# Shaping a minibinder against an HxlR family regulator

The target is a transcriptional regulator of the HxlR family, from the Terrabacteria group. Its binding site is mostly helical, with nonpolar patches bordered by charged side chains. A 71-residue minibinder covers this site with helices 1 and 2, helped by helix 4. All structures and binding outcomes here come from computational prediction, and none has been measured in the laboratory.

Target sequence: MIAVTAPARTSAPARTSAPARTSVAARGGLPDCPVETTLLLIGNTWKVLILRELMHADLRFGQLKEAVGGISQKVLTAALRAMEEDGLVWRRAYAEVPPRVEYGLTDAGRSLDPVLESLRAWGEEYQRAARRSSAEESSDGWRLAAVDGAER

Starting binder: SISFLQAIAFGVAHYVKQNASSMSKESRRLLVRFIKSLMKADGRDDDFFGSDDEDDLLNFDFDAFFRRYAQ

Backbone model:
């Protein structure tokens, strides 16, 4: 489904040379290529790890921080805000005492699962082919196809 | 087998190598930094990756990357 990728939010962002940008929308100018846009949306290691953990369950901040491991509270907060701004993550406060706040994936965020799995599977197969080539078989294993044009 | 993060890094590196000429410099820098961050988190932080200087990111040697880490 289309429509949801909202156009750039509202007013033009202030242009500065100080870029610790974590949201794709905050960078201005999305690329025309859909694949490039997708890679930029997940283009931070913490976002990849957060996506992976939220694929399994909706989690509270502390649970997510522990599950990702090695991430500071400041970095996790910034990553979640960026992912929420990009429409990948939702945040909900449940009425109880004390209040429970959870994070989860939107439909758009969840749809990145097959993208991450495809990248994982490709990388794994690439490594496997490279190891065969270096061990004892053809010295040019996985690279043999590169020259003959549109093999793919 | 390779780790999840390393597999992602290989996939991203392959895409950027194949499409670098059609990508903005900013996108190339960000995605190369992403590759380096993935490998660092996987415990592969060594001298190969050099600095995060803007020119070093734009001159990232993908063939050397694959040769070094695909083994």

Each round alters the parent, meaning the best design so far. Target residues are always identified as such, and all others belong to the binder.

## Helix 1 and the loop after it

Round 1 puts lysine in place of Gln6, which grazes target Gln127, and phenylalanine in place of Met23, a loop residue resting on target Glu36. The pair is predicted to stabilize the complex greatly, and both changes are kept. Phe23 still lies against target Glu36, which gains a backbone hydrogen bond with Ser24. Lys6 sits near the like charge of target Arg131, so the ring seems the likelier contributor, though neither change is tested alone.

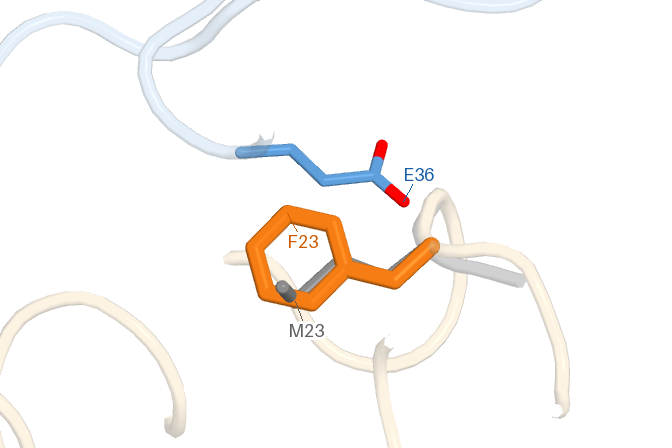
Phenylalanine in place of Met23 beside target Glu36, with the old binder laid onto the new pose (old side chain gray, new orange, target blue). These views use one predicted model apiece and draw its polar contacts as dashes; the discussion ignores those that don't recur across predictions.

Round 2 tries tyrosine in place of Asn19, a helix 1 residue with no lasting target contact. This is predicted to stabilize the complex, and the variant becomes the parent. Tyr19 reaches target Val35, probably covering nonpolar surface that the shorter asparagine leaves exposed.

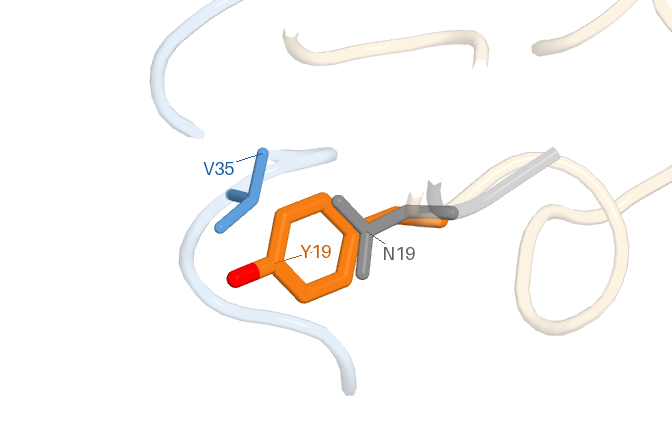
Tyrosine in place of Asn19 near target Val35, with the old binder overlaid on the new pose.

## The contact faces of helices 1 and 2

Round 3 brings arginine in place of Phe4 and valine in place of Leu38. Phe4 lies against target Val48, Arg52 and Arg120, while Leu38 meets target Thr45 through packing and a backbone hydrogen bond. Strong destabilization is predicted, and the variant has no reliable pose. A positive charge between two target arginines is a plausible cause, although the shorter Val38 may contribute.

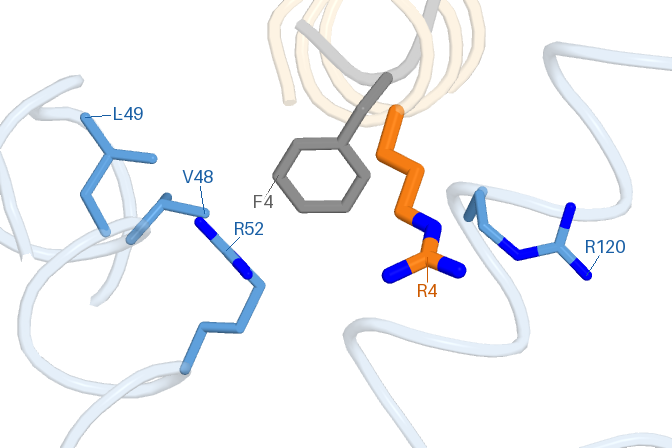
Arginine in place of Phe4, with target Val48, Arg52 and Arg120.

In round 4, valine goes in place of Phe10, which touches target Gly123 and Gln127, and tyrosine in place of Phe34, which covers target Ile42, Gly43, Asn44 and Val48. Together they are predicted to destabilize the complex severely. Val10 meets target Trp122, Gly123 and Tyr126, but Tyr34 loses target Ile42 and Val48, and Leu38 loses its backbone hydrogen bond. The added hydroxyl may suit this nonpolar patch poorly, though its effect cannot be separated from that of Val10.

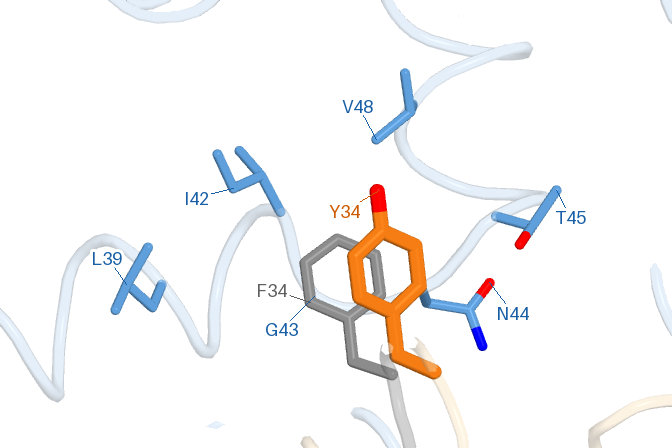
Tyrosine in place of Phe34, with target Ile42, Gly43, Asn44 and Val48.

Alanine in place of Ser27 is the change in round 5. The serine touches target Glu36 and Leu40 and forms a hydrogen bond with the former. Predicted stability stays about level, so the parent stands. Ala27 touches both residues and Phe23 gains contacts, suggesting that the hydrogen bond is dispensable or its loss is offset.

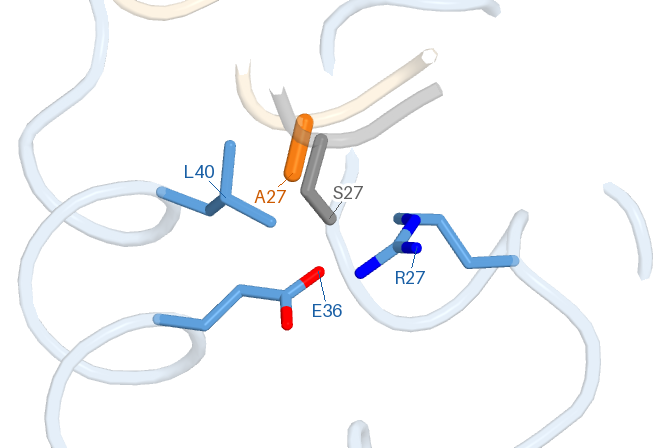
Alanine in place of Ser27, near target Glu36 and Leu40.

Round 6 combines glutamine in place of Leu30, which leans on target Arg27 and Leu40, with threonine in place of Ser37, which hydrogen-bonds to target Thr45. The complex is predicted to be far less stable, with no dependable arrangement. Either lost nonpolar packing at position 30 or a beta-branched residue within the helix could be responsible.

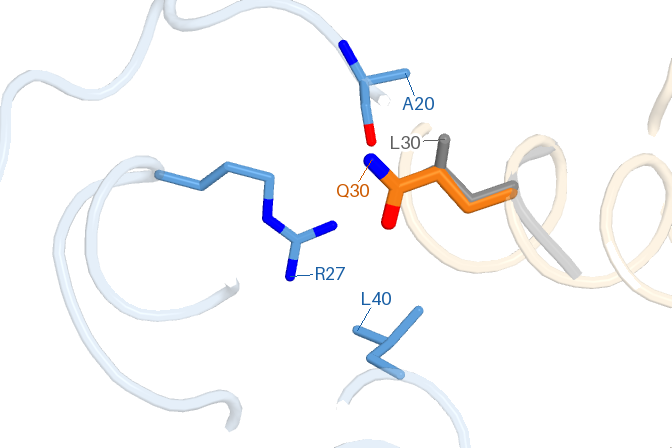
Glutamine in place of Leu30, overlaid on the parent's pose near target Arg27 and Leu40.

Round 7 places glutamine at position 37, in place of the serine bonded to target Thr45. The prediction is essentially unchanged, and serine stays. Gln37 only brushes target Asn44 and Thr45, so the serine's hydrogen bonds appear not to be essential.

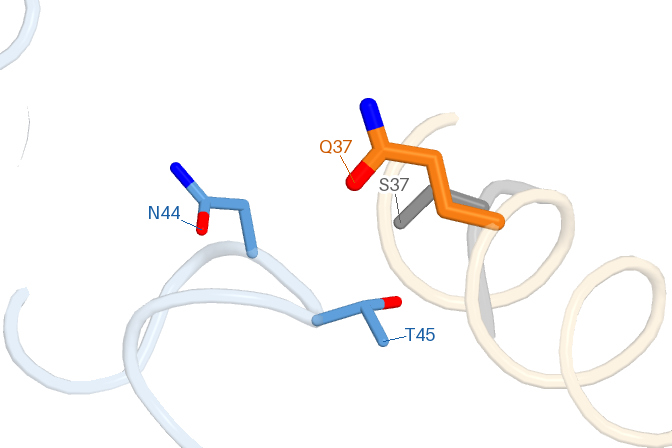
Glutamine in place of Ser37, beside target Asn44 and Thr45.

Round 8 uses tryptophan in place of Phe4, which contacts target Val48, Arg52 and Arg120, and phenylalanine in place of Leu30, which contacts target Arg27 and Leu40. The pair is predicted neither to stabilize nor to destabilize the complex and is set aside. Trp4 keeps the same partners, while Phe30 meets target Pro19, Leu40 and Gly43. Both larger rings seem to fit, although opposing effects could cancel.

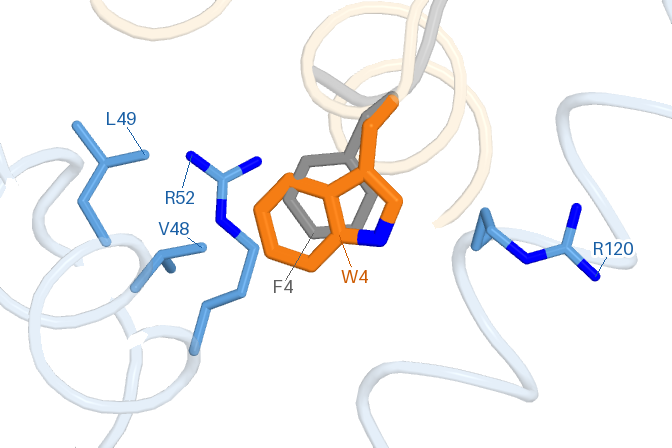
Tryptophan in place of Phe4, with target Val48, Arg52 and Arg120.

Round 9 turns to the adjoining loop and the chain's end, with arginine in place of Phe23 and asparagine in place of Gln71. Phe23 rests on target Cys33 and Glu36, whereas Gln71 only skims target Gln127 and Ser134. These changes are predicted to destabilize the complex sharply, leaving the binder's placement uncertain. Since Gln71 contributes little contact, losing the ring is the likelier cause, even with a target glutamate near the new arginine.

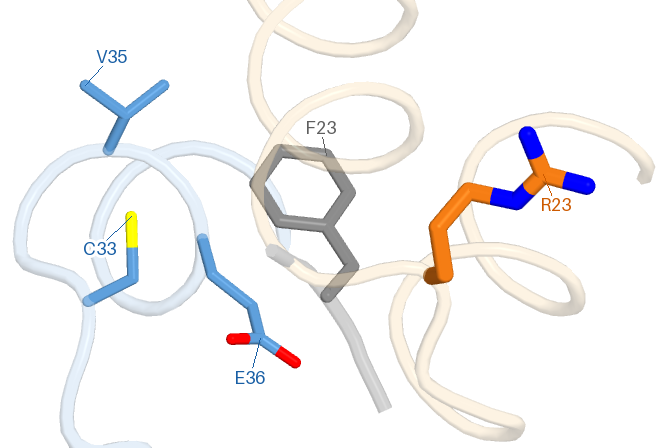
Arginine in place of Phe23, overlaid on the parent's pose near target Cys33, Val35 and Glu36.

Round 10 tests alanine in place of Ser37, the hydrogen-bond partner of target Thr45. A large loss of stability is predicted, and no trustworthy pose emerges. Missing hydrogen bonds alone cannot explain it, because glutamine also gives them up. The position may prefer a polar side chain, but the contacts do not settle this.

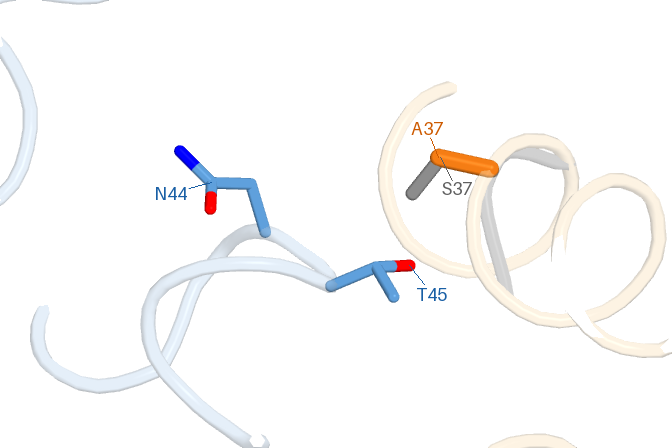
Alanine in place of Ser37, overlaid on the parent's pose near target Asn44 and Thr45.

## Helix 4 and the start of helix 1

Round 11 pairs tryptophan in place of Phe4, against target Val48, Arg52 and Arg120, with leucine in place of Phe66, against target Trp122 and Tyr126. The combination is predicted to stabilize the complex and becomes the parent. Both positions retain their partners, while Phe23 adds target Val35 and Leu39, and target Thr45 trades contact with Leu5 for Phe34. A better fit is plausible, but neither change is isolated, so the credit belongs to the pair.

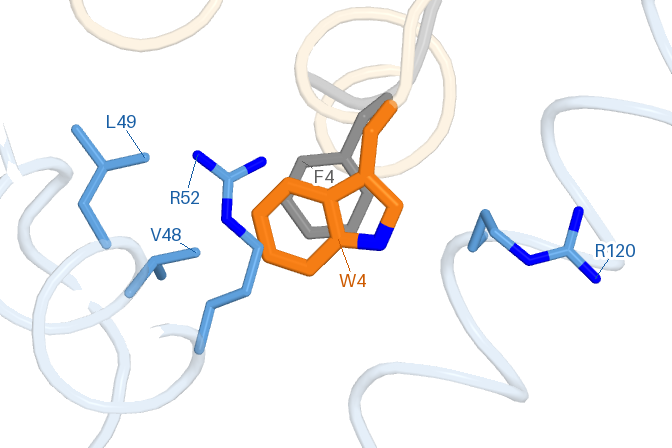
Tryptophan in place of Phe4, among target Val48, Leu49, Arg52 and Arg120.

In round 12, isoleucine goes in place of Lys6, near target Arg131, and serine in place of Leu66, which touches target Trp122 and Tyr126. Destabilization is predicted. Ile6 hardly reaches target Gln127, and both Ser66 and Phe10 lose target Trp122. Poorer packing around that ring probably outweighs any relief from charge repulsion.

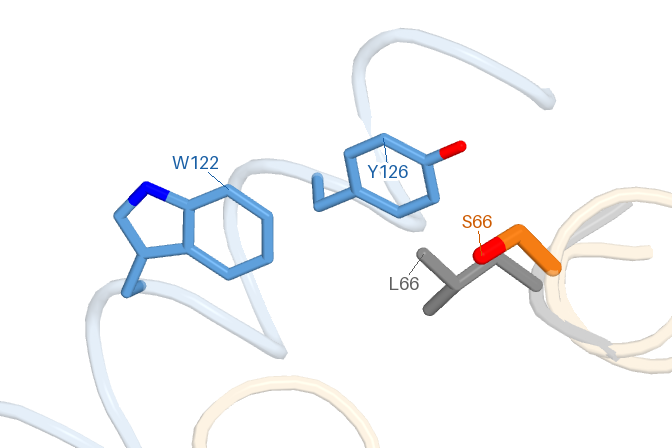
Serine in place of Leu66, with target Trp122 and Tyr126.

Round 13 has isoleucine in place of Leu5, which sits against target Leu49. Computed stability holds steady, and leucine is retained. Ile5 makes the same contact, suggesting that either branching pattern serves here.

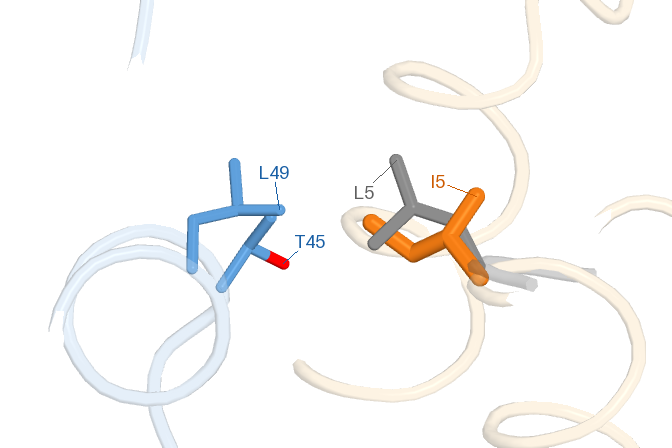
Isoleucine in place of Leu5, near target Thr45 and Leu49.

Round 14 introduces serine in place of Ile2, which lies along target Glu124 and Gln127, and glutamate in place of Leu66, next to target Trp122 and Tyr126. This is predicted to destabilize the complex greatly. Ser2 holds no steady contact, Glu66 hydrogen-bonds to target Tyr126 but loses target Trp122, and Ile8 parts from target Leu116 and Leu119. The new polar bond apparently cannot replace so much nonpolar packing.

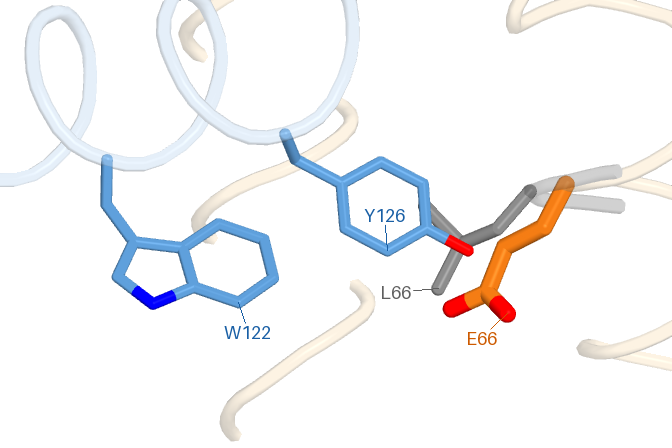
Glutamate in place of Leu66, with target Trp122 and Tyr126.

## Aromatic side chains across the interface

Round 15 puts glutamine in place of Ser27, beside target Glu36 and Leu40, and alanine in place of Phe34, which spans target Ile42 through Thr45 and target Val48. The prediction is a heavily destabilized complex without a well-defined pose. A methyl group is unlikely to fill the ring's space, and the longer Gln27 may also crowd its neighbors.

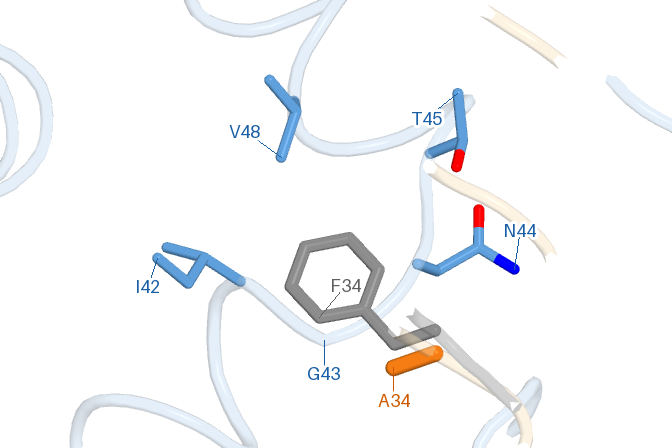
Alanine in place of Phe34, overlaid on the parent's pose near target Ile42, Gly43 and Val48.

Round 16 takes valine in place of Trp4, which covers target Val48, Arg52 and Arg120, and glutamine in place of Ser37, bonded to target Thr45. Predicted stability falls steeply, and the binder cannot be placed with confidence. Gln37 alone is neutral in an earlier parent, which points to valine being too small for position 4.

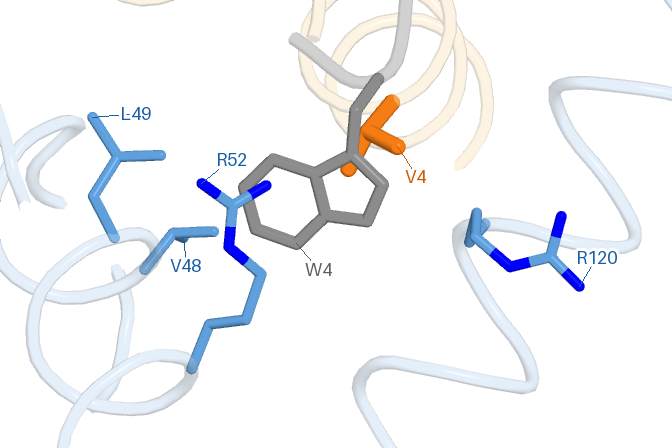
Valine in place of Trp4, with target Val48, Arg52 and Arg120.

Round 17 sets glutamate in place of Trp4, on that same patch, and glutamine in place of Glu26, which forms a salt bridge with target Arg27. The pair is predicted to destabilize the complex. Glu4 forms a salt bridge with target Arg52 and touches target Arg120 but loses target Val48, while Gln26 scarcely meets target Arg27. The new charge pair may partly make up for the missing ring and the broken bridge.

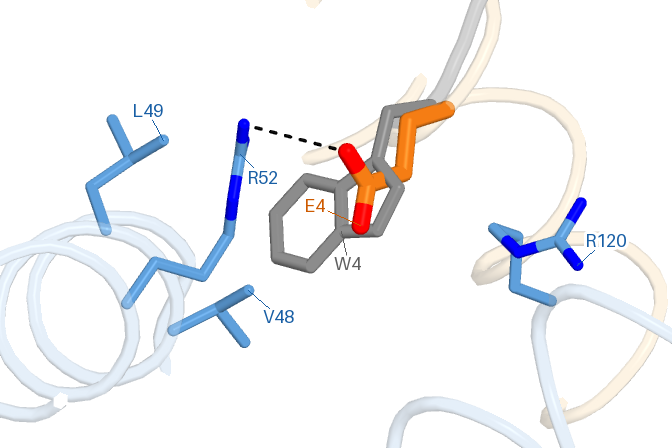
Glutamate in place of Trp4, with target Val48, Arg52 and Arg120.

Round 18 tries asparagine in place of Tyr19, which rests on target Val35, and phenylalanine in place of Leu66, which meets target Trp122 and Tyr126. These are predicted to destabilize the complex strongly. Asn19 has no lasting contact, Phe66 keeps only target Tyr126, and Ile2 loses both its partners. The result agrees with the preference for tyrosine in round 2, though Phe66 may share responsibility.

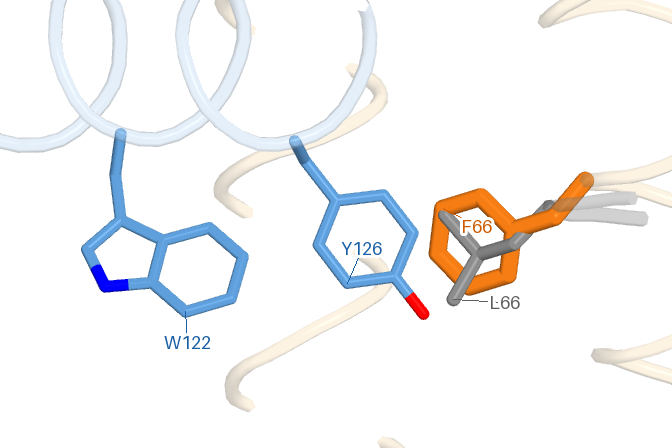
Phenylalanine in place of Leu66, with target Trp122 and Tyr126.

## The interface as a whole

The best design comes from round 11 and carries Trp4, Lys6, Tyr19, Phe23 and Leu66. It is predicted to form a far more stable complex than the starting binder, and its interface is modelled with confidence.

Final binder: SISWLKAIAFGVAHYVKQYASSFSKESRRLLVRFIKSLMKADGRDDDFFGSDDEDDLLNFDFDAFLRRYAQ

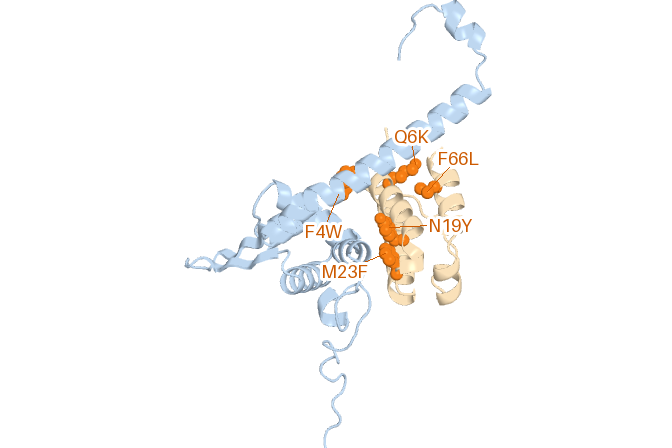
The final complex, with the target pale blue, the binder pale orange and side chains that differ from the start as orange spheres.

The predictions favor broad nonpolar coverage of this target. Position 4 suits a large aromatic ring against target Val48, Arg52 and Arg120, and position 34 suits phenylalanine near target Ile42. Tyr19 and Phe23 cover the area around target Val35, while Phe10 and Leu66 meet target Trp122 and Tyr126. Ile2 and the unvaried Ile8 and Leu31 add further packing. There is some latitude at position 5 for leucine or isoleucine, at 27 for serine or alanine, and at 37 for serine or glutamine.

The clearest thing to avoid is alanine at position 37. On the less direct evidence of paired changes, the predictions also disfavor small or charged residues at 4, arginine at 23, alanine or tyrosine at 34, and polar residues at 2, 30 and 66. They generally favor keeping nonpolar packing over trading it for a new hydrogen bond or salt bridge.